# Minibinder interface with quinol monooxygenase YgiN

The target is quinol monooxygenase YgiN.

Target sequence: MTYVVQAVWTAREGEEDAVAGILRALTPLSRAEPGNLSYEAHVCADDPRRFMIFERYADEAAFAAHRDSEHFRRLVVGDCLARLASREVTAYRPLDL

Starting minibinder: EEEYYDFYFNNYEFYTEFFDKYFDEEKAEELKEFFRELYEMKEKGASFEEFKEKKDELFSRFADYFMDKEKEFFEFRDEFEKR

Predicted structure:
Amino acid sequence: MTYVVQAVWTAREGEEDAVAGILRALTPLSRAEPGNLSYEAHVCADDPRRFMIFERYADEAAFAAHRDSEHFRRLVVGDCLARLASREVTAYRPLDL
Amino acid sequence: EEEYYDFYFNNYEFYTEFFDKYFDEEKAEELKEFFRELYEMKEKGASFEEFKEKKDELFSRFADYFMDKEKEFFEFRDEFEKR
Repeated sequence: MTYVVQAVWTAREGEEDAVAGILRALTPLSRAEPGNLSYEAHVCADDPRRFMIFERYADEAAFAAHRDSEHFRRLVVGDCLARLASREVTAYRPLDL
Repeated sequence: EEEYYDFYFNNYEFYTEFFDKYFDEEKAEELKEFFRELYEMKEKGASFEEFKEKKDELFSRFADYFMDKEKEFFEFRDEFEKR
């Protein structure tokens, strides 16, 4: 079942450009993952420090593989976390409509 | 590049205290040893690229440790910076 993820990253003051740059690098790498269906990063219209990433994966195992990937470990854990004031990740399932 | 270098170097004390507070002794010492190696590389004039490669190795190898304590990382960093 499709595994939907919303991530909200809030950059620390002055880190906005660095976080956007990390997302620029991370996006094509994430989209290239076998189990990734979409990866779309956005900046909040009213707050340049607040980013939202809409992600879709073939299943939960594909999301786990994303978090284990070399680019996630390097770019998110090894760079971005220290530049964030907060990071909130929520998973969803498609409604059967 | 120099900001990136200075960011990690200037936060050495933060990382060692964070490790001691939230990890058991064995994990904390392992992480501190790796950060000590990074510090020594900078002291010995290692290039930005050499430093970055070692830092990337640290986070790739120990990413799960950091992710397990993600909430505590943000909380401790906020408290640390108020000192």

All structures and outcomes here are computational predictions, assessed at the binding interface rather than measured.

## The target's helical face and adjoining strand

Round 1 mutates binder phenylalanine 73 to leucine, which is predicted to underperform the baseline, here the starting design, in binding the target. Phe73, on the binder's fourth helix, rests against target Ala82, whereas leucine touches target Leu81. Binder Glu70 also gains contact with that leucine of the target, but binder Arg77 loses its hydrogen bond to the backbone of target Leu84. An aromatic ring may fill this space better than a smaller, branched side chain.

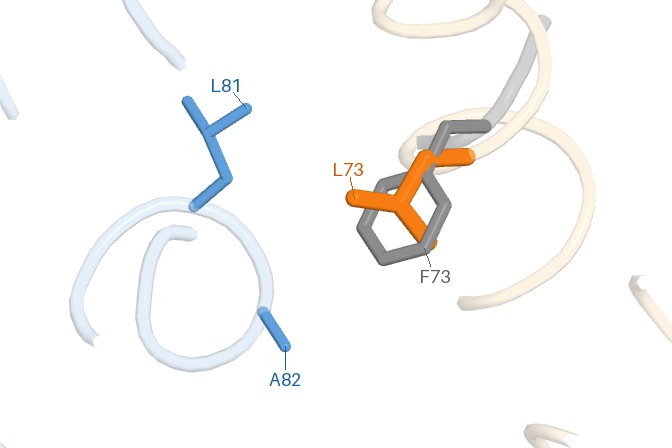
Binder phenylalanine 73 (gray) to leucine (orange), with target Leu81 and Ala82 in blue. These views use one predicted model apiece and draw its polar contacts as dashes; the description keeps to bonds found in a majority of the models.

In round 2, with binder glutamate 70 to valine and arginine 77 to leucine, predicted binding comes out far weaker than for the baseline. Glu70 normally forms a salt bridge with target Arg87, while Arg77 lies against target Arg12 and hydrogen bonds to the backbone of target Ala82 and Leu84. The mutant cannot be placed reliably on the target. Hydrocarbon side chains cannot make those polar bonds, which may explain the drop, though neither mutation is tested alone.

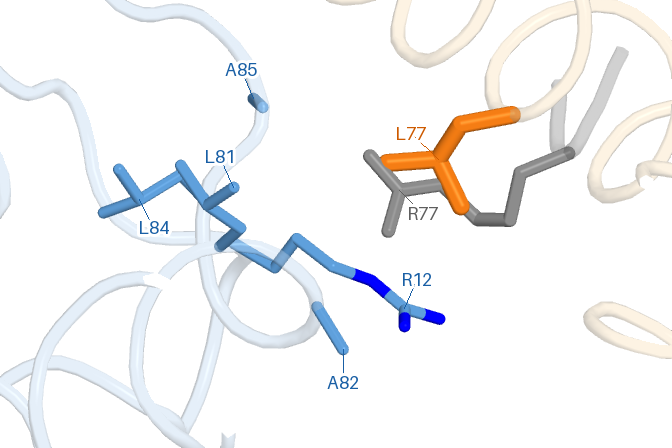
Binder arginine 77 to leucine, near target Arg12, Ala82 and Leu84.

Carrying aspartate 64 to serine in round 3, the binder is essentially unchanged in predicted binding. Asp64 forms a salt bridge with target Arg73 but also sits near the negative charge of target Asp68. Serine makes no lasting contact, so the lost attraction and the relieved repulsion may cancel. The baseline keeps Asp64.

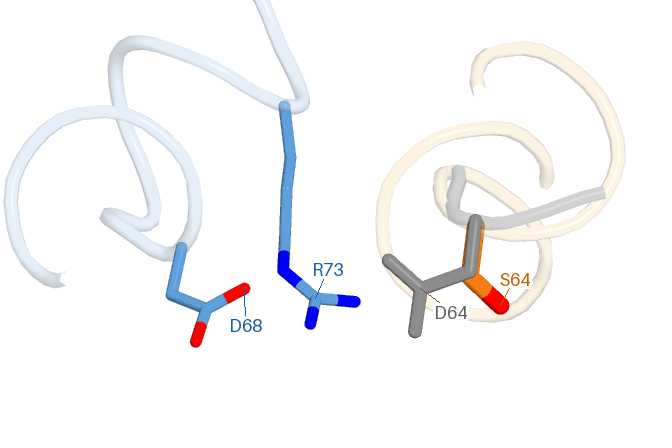
Binder aspartate 64 to serine, with target Asp68 and Arg73.

Modeling of round 4 suggests that, upon mutation of phenylalanine 74 to tyrosine, the binder retains its affinity. Binder Phe74 lies across target Leu81, Leu84 and the strand residues Ala85, Ser86 and Arg87. Tyrosine trades that packing for a hydrogen bond to the backbone of target Leu81, apparently an even exchange. The mutation is not adopted.

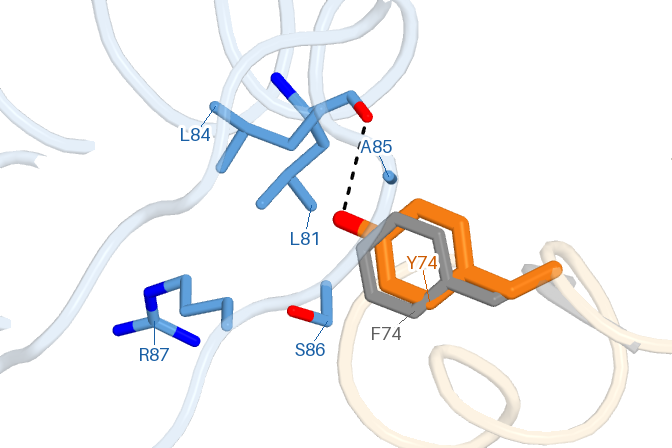
Binder phenylalanine 74 to tyrosine, with target Leu81 and Leu84 through Arg87.

Round 5 combines binder alanine 63 to methionine with aspartate 64 to tyrosine, and is predicted to bind far less well than the baseline. The small Ala63 fits against target Arg73 and Val77, next to the salt bridge made by binder Asp64. No dependable binding arrangement emerges for the mutant. Since serine is tolerated at position 64, added bulk is a likelier cause than the lost charge, although either new residue could be responsible.

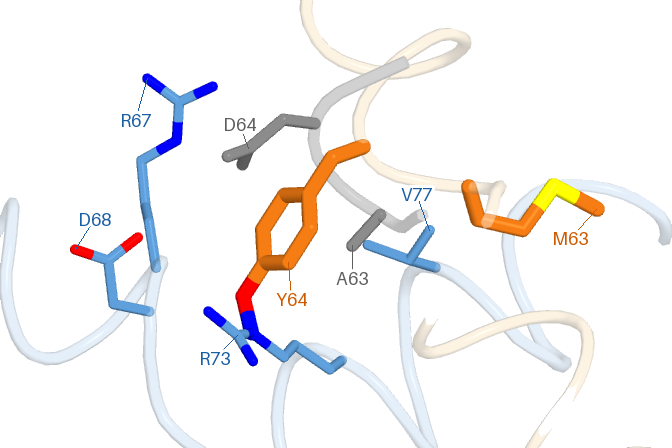
Binder alanine 63 to methionine and aspartate 64 to tyrosine, with target Arg67, Asp68, Arg73 and Val77.

## Target Gly78, the strand and the Arg12 loop

With binder lysine 55 to leucine and arginine 61 to serine in round 6, computed binding is weaker than for the baseline. Lys55 donates a hydrogen bond to the backbone of target Gly78, which a leucine side chain cannot do. Position 61 stays out of regular contact with either residue, and binder Phe73 picks up target Leu81. The missing hydrogen bond is a plausible cause, but an indirect effect of the serine cannot be excluded.

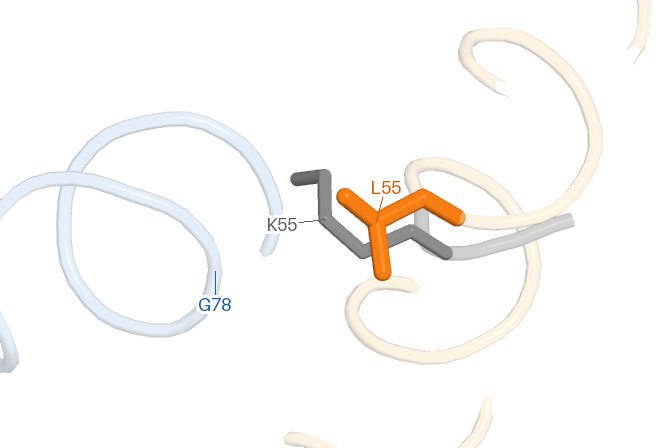
Binder lysine 55 to leucine, with target Gly78.

Carrying lysine 55 to leucine and phenylalanine 74 to lysine in round 7, the binder is severely impaired in predicted binding relative to the baseline. Its position on the target becomes uncertain. Besides removing the side chain that bonds to target Gly78, the pair puts a charge where a ring covered target Leu81 and Leu84, close to the positive target Arg87. The larger drop than in round 6 suggests that Lys74 adds to the damage.

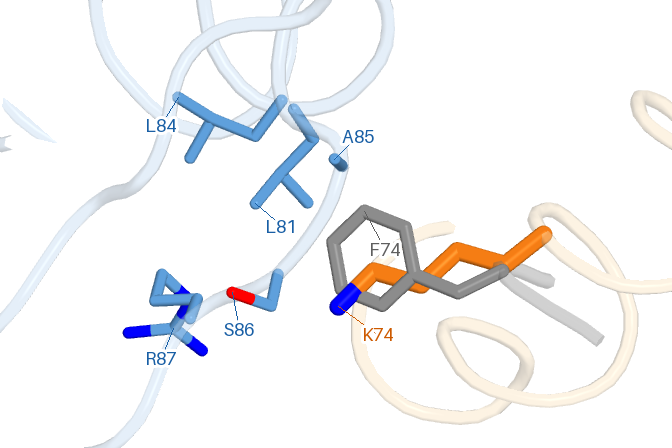
Binder phenylalanine 74 to lysine, with target Leu81 and Leu84 through Arg87.

For round 8, modeling suggests that the binder loses affinity upon mutation of its glutamate 81 to alanine. Glu81, near the end of the fourth helix, pairs with Arg12 in a target loop, and alanine leaves that site empty. New contacts from binder Phe7 to target Arg83 and from binder Phe73 to target Leu81 do not appear to compensate. The glutamate may also ease the repulsion between binder Arg77 and target Arg12.

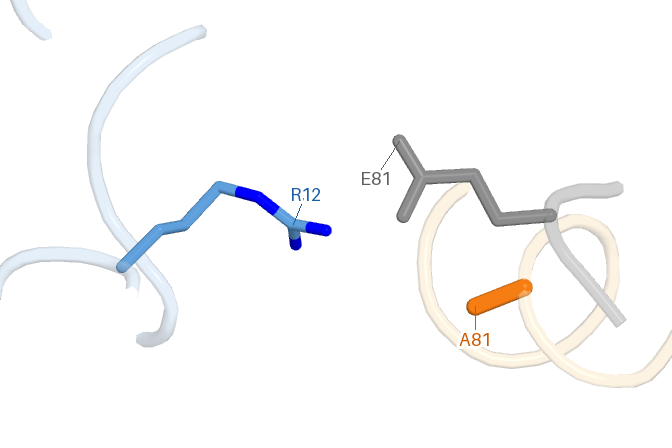
Binder glutamate 81 to alanine, with target Arg12.

## The nonpolar patches at target Val77 and Leu84

Round 9 gives the binder phenylalanine 59 to arginine and phenylalanine 66 to tyrosine, a pair predicted to underperform the baseline by a wide margin. Both original rings press on target Val77, and Phe59 also covers target Gly78. The mutant yields no trustworthy complex. Arginine may be poorly suited to a nonpolar patch beside target Arg73 and Arg74, but its effect cannot be separated from that of the tyrosine.

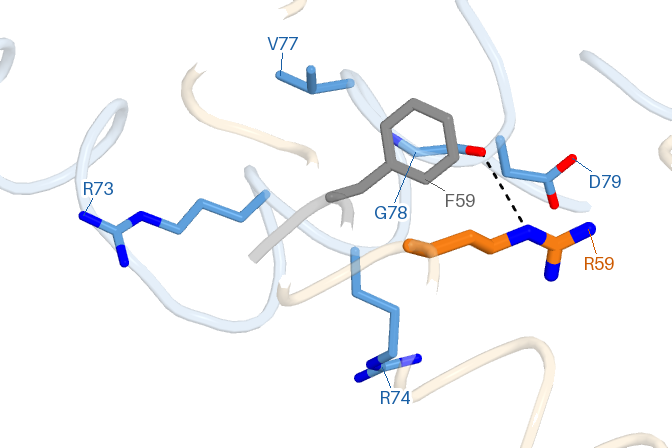
Binder phenylalanine 59 to arginine, near target Arg73, Arg74, Val77 and Gly78.

With binder phenylalanine 59 to tryptophan and alanine 63 to leucine in round 10, predicted binding comes out weaker than for the baseline. Tryptophan stays on target Gly78 and hydrogen bonds to its backbone but leaves target Val77, while leucine keeps the alanine's partners. Binder Phe7, Tyr8 and Phe73 gain contacts with target Arg83, Asp79 and Leu81, respectively, and binder Asp64 no longer sits near target Asp68. However, the hydrogen bonds from binder Ser60 to target Arg73 and from binder Arg77 to target Leu84 disappear. The larger side chains may shift how the helix sits.

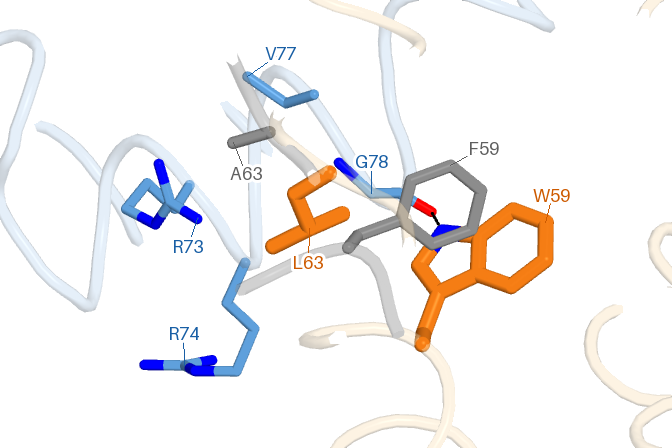
Binder phenylalanine 59 to tryptophan and alanine 63 to leucine, with target Arg73, Arg74, Val77 and Gly78.

Carrying phenylalanine 59 to proline and arginine 61 to alanine in round 11, the binder is expected to bind much more weakly than the baseline. Modeling does not settle on a bound position. Proline removes the ring over target Val77 and Gly78 and tends to break helices. That makes it a likelier cause than the loss of binder Arg61, which has no regular target partner.

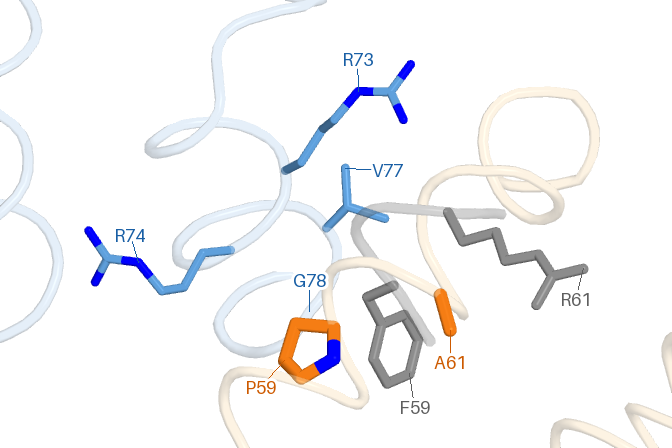
Binder phenylalanine 59 to proline and arginine 61 to alanine, with target Arg73, Arg74, Val77 and Gly78.

In round 12, modeling suggests that, upon mutation of phenylalanine 74 to asparagine, the binder loses much of its affinity. There is no reliable complex from which to read new contacts. A small polar amide probably cannot cover target Leu81, Leu84 and the adjoining strand. Because tyrosine is tolerated here, the aromatic ring appears to be what matters.

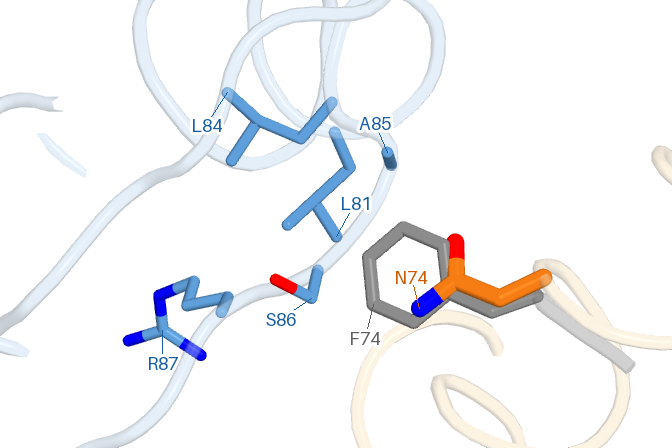
Binder phenylalanine 74 to asparagine, with target Leu81 and Leu84 through Arg87.

## Along the target from Arg67 to Arg87

Round 13 pairs binder tyrosine 8 to glutamine with phenylalanine 73 to tyrosine, and is predicted to outperform the baseline, still the starting design, in binding. On the binder's first helix, Gln8 gives up the hydrogen bond that Tyr8 makes to the backbone of target Gly78. The ring at binder position 73 moves from target Ala82 to Leu81, whose backbone gains a hydrogen bond from binder Arg77. Leucine makes the same switch of partner in round 1, so the retained ring and the added bond may be what help, although neither mutation can be credited alone. Both enter the baseline.

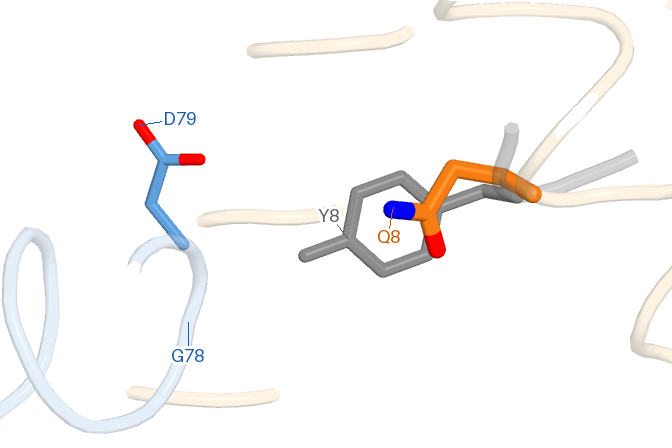
Binder tyrosine 8 to glutamine, with target Gly78 and Asp79.

With binder methionine 67 to tyrosine and arginine 77 to lysine in round 14, computed binding is far weaker than for the new baseline. Tyrosine keeps the methionine's contacts with target Phe72 and Val77, and adds packing and a backbone hydrogen bond at target Arg67. Lysine keeps the bonds to the backbone of target Leu81, Ala82 and Leu84, but loses both the packing and the charge repulsion with target Arg12. These contacts do not readily explain so large a drop.

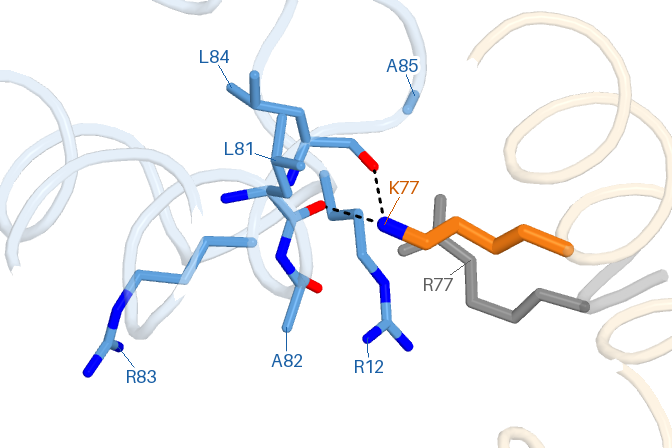
Binder arginine 77 to lysine, with target Arg12 and Leu81 through Ala85.

Carrying serine 60 to valine in round 15, the binder is improved in predicted binding over the baseline. The hydrogen bond to target Arg73 survives, as it uses the binder's backbone, and valine adds packing against target Arg73 and Arg74. Its methyl groups probably suit the hydrocarbon stems of these arginines. Val60 joins the baseline.

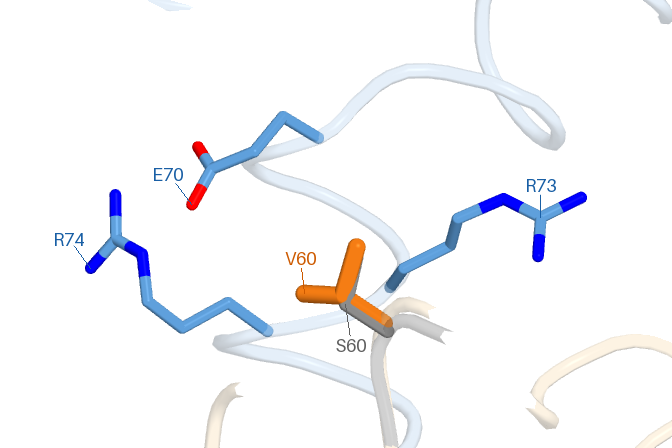
Binder serine 60 to valine, with target Glu70, Arg73 and Arg74.

Modeling of round 16 suggests that, with phenylalanine 59 to tyrosine and phenylalanine 74 to tyrosine, the binder retains about the baseline's affinity. Tyr59 still covers target Val77 and Gly78. Tyr74 touches target Leu81 and Leu84 and bonds to the backbone of the former, but leaves the strand. Binder Tyr73 gains target Ala82, while binder Tyr4 loses target Arg83 and binder Arg77 loses its bond to target Leu81. Gains and losses seem to balance, and neither mutation is kept.

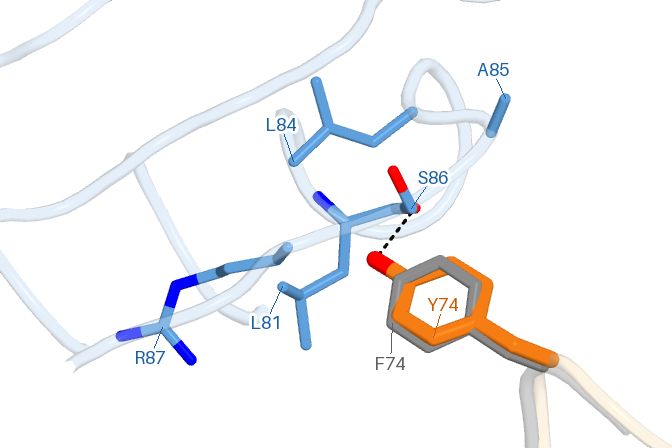
Binder phenylalanine 74 to tyrosine, with target Leu81 and Leu84 through Arg87.

## The interface as a whole

The best design is that of round 15, carrying tyrosine 8 to glutamine, serine 60 to valine and phenylalanine 73 to tyrosine. It is predicted to bind far better than the starting design, and its interface is modeled with confidence. The fourth helix supplies most of the interface, while on the first helix Tyr4 touches target Arg83 and Gln8 now touches target Ala82.

Best design: EEEYYDFQFNNYEFYTEFFDKYFDEEKAEELKEFFRELYEMKEKGASFEEFKEKKDELFVRFADYFMDKEKEYFEFRDEFEKR

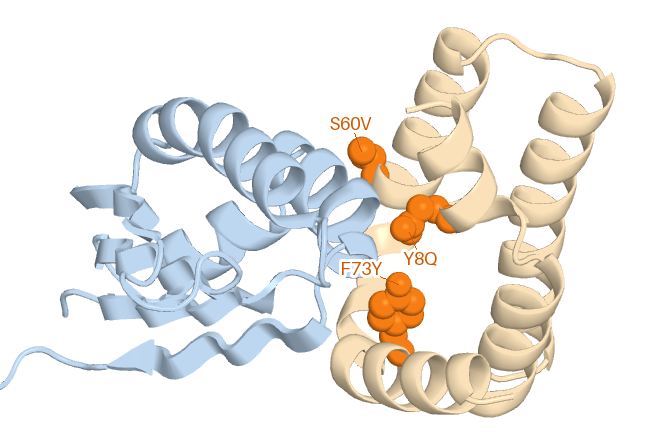
The whole final complex, with the target pale blue, the binder pale orange and the side chains that differ from the start as orange spheres.

The predictions favor a binder helix with a largely nonpolar face. Aromatic rings suit position 59 over target Val77 and Gly78, position 73 at target Leu81, and position 74 by target Leu84 and the strand, with tyrosine tolerated at 59 and 74. Valine suits position 60 against target Arg73 and Arg74. Binder Ala63, Phe66 and Met67 complete the cover of target Val77, though none is tested alone.

Around that face, the predictions favor keeping the polar anchors: binder Lys55 and Arg77 for the target's backbone, binder Glu70 for target Arg87, and binder Glu81 for target Arg12. Of these, only Glu81 is tested in isolation. The charge at binder position 64 appears dispensable.

The predictions disfavor leucine at binder position 73, a small polar residue at 74 and removal of the acid at 81. Less certainly, since the evidence comes from paired mutations, they also disfavor extra bulk at 63, positive charge at 59 or 74, and proline within the binding helix.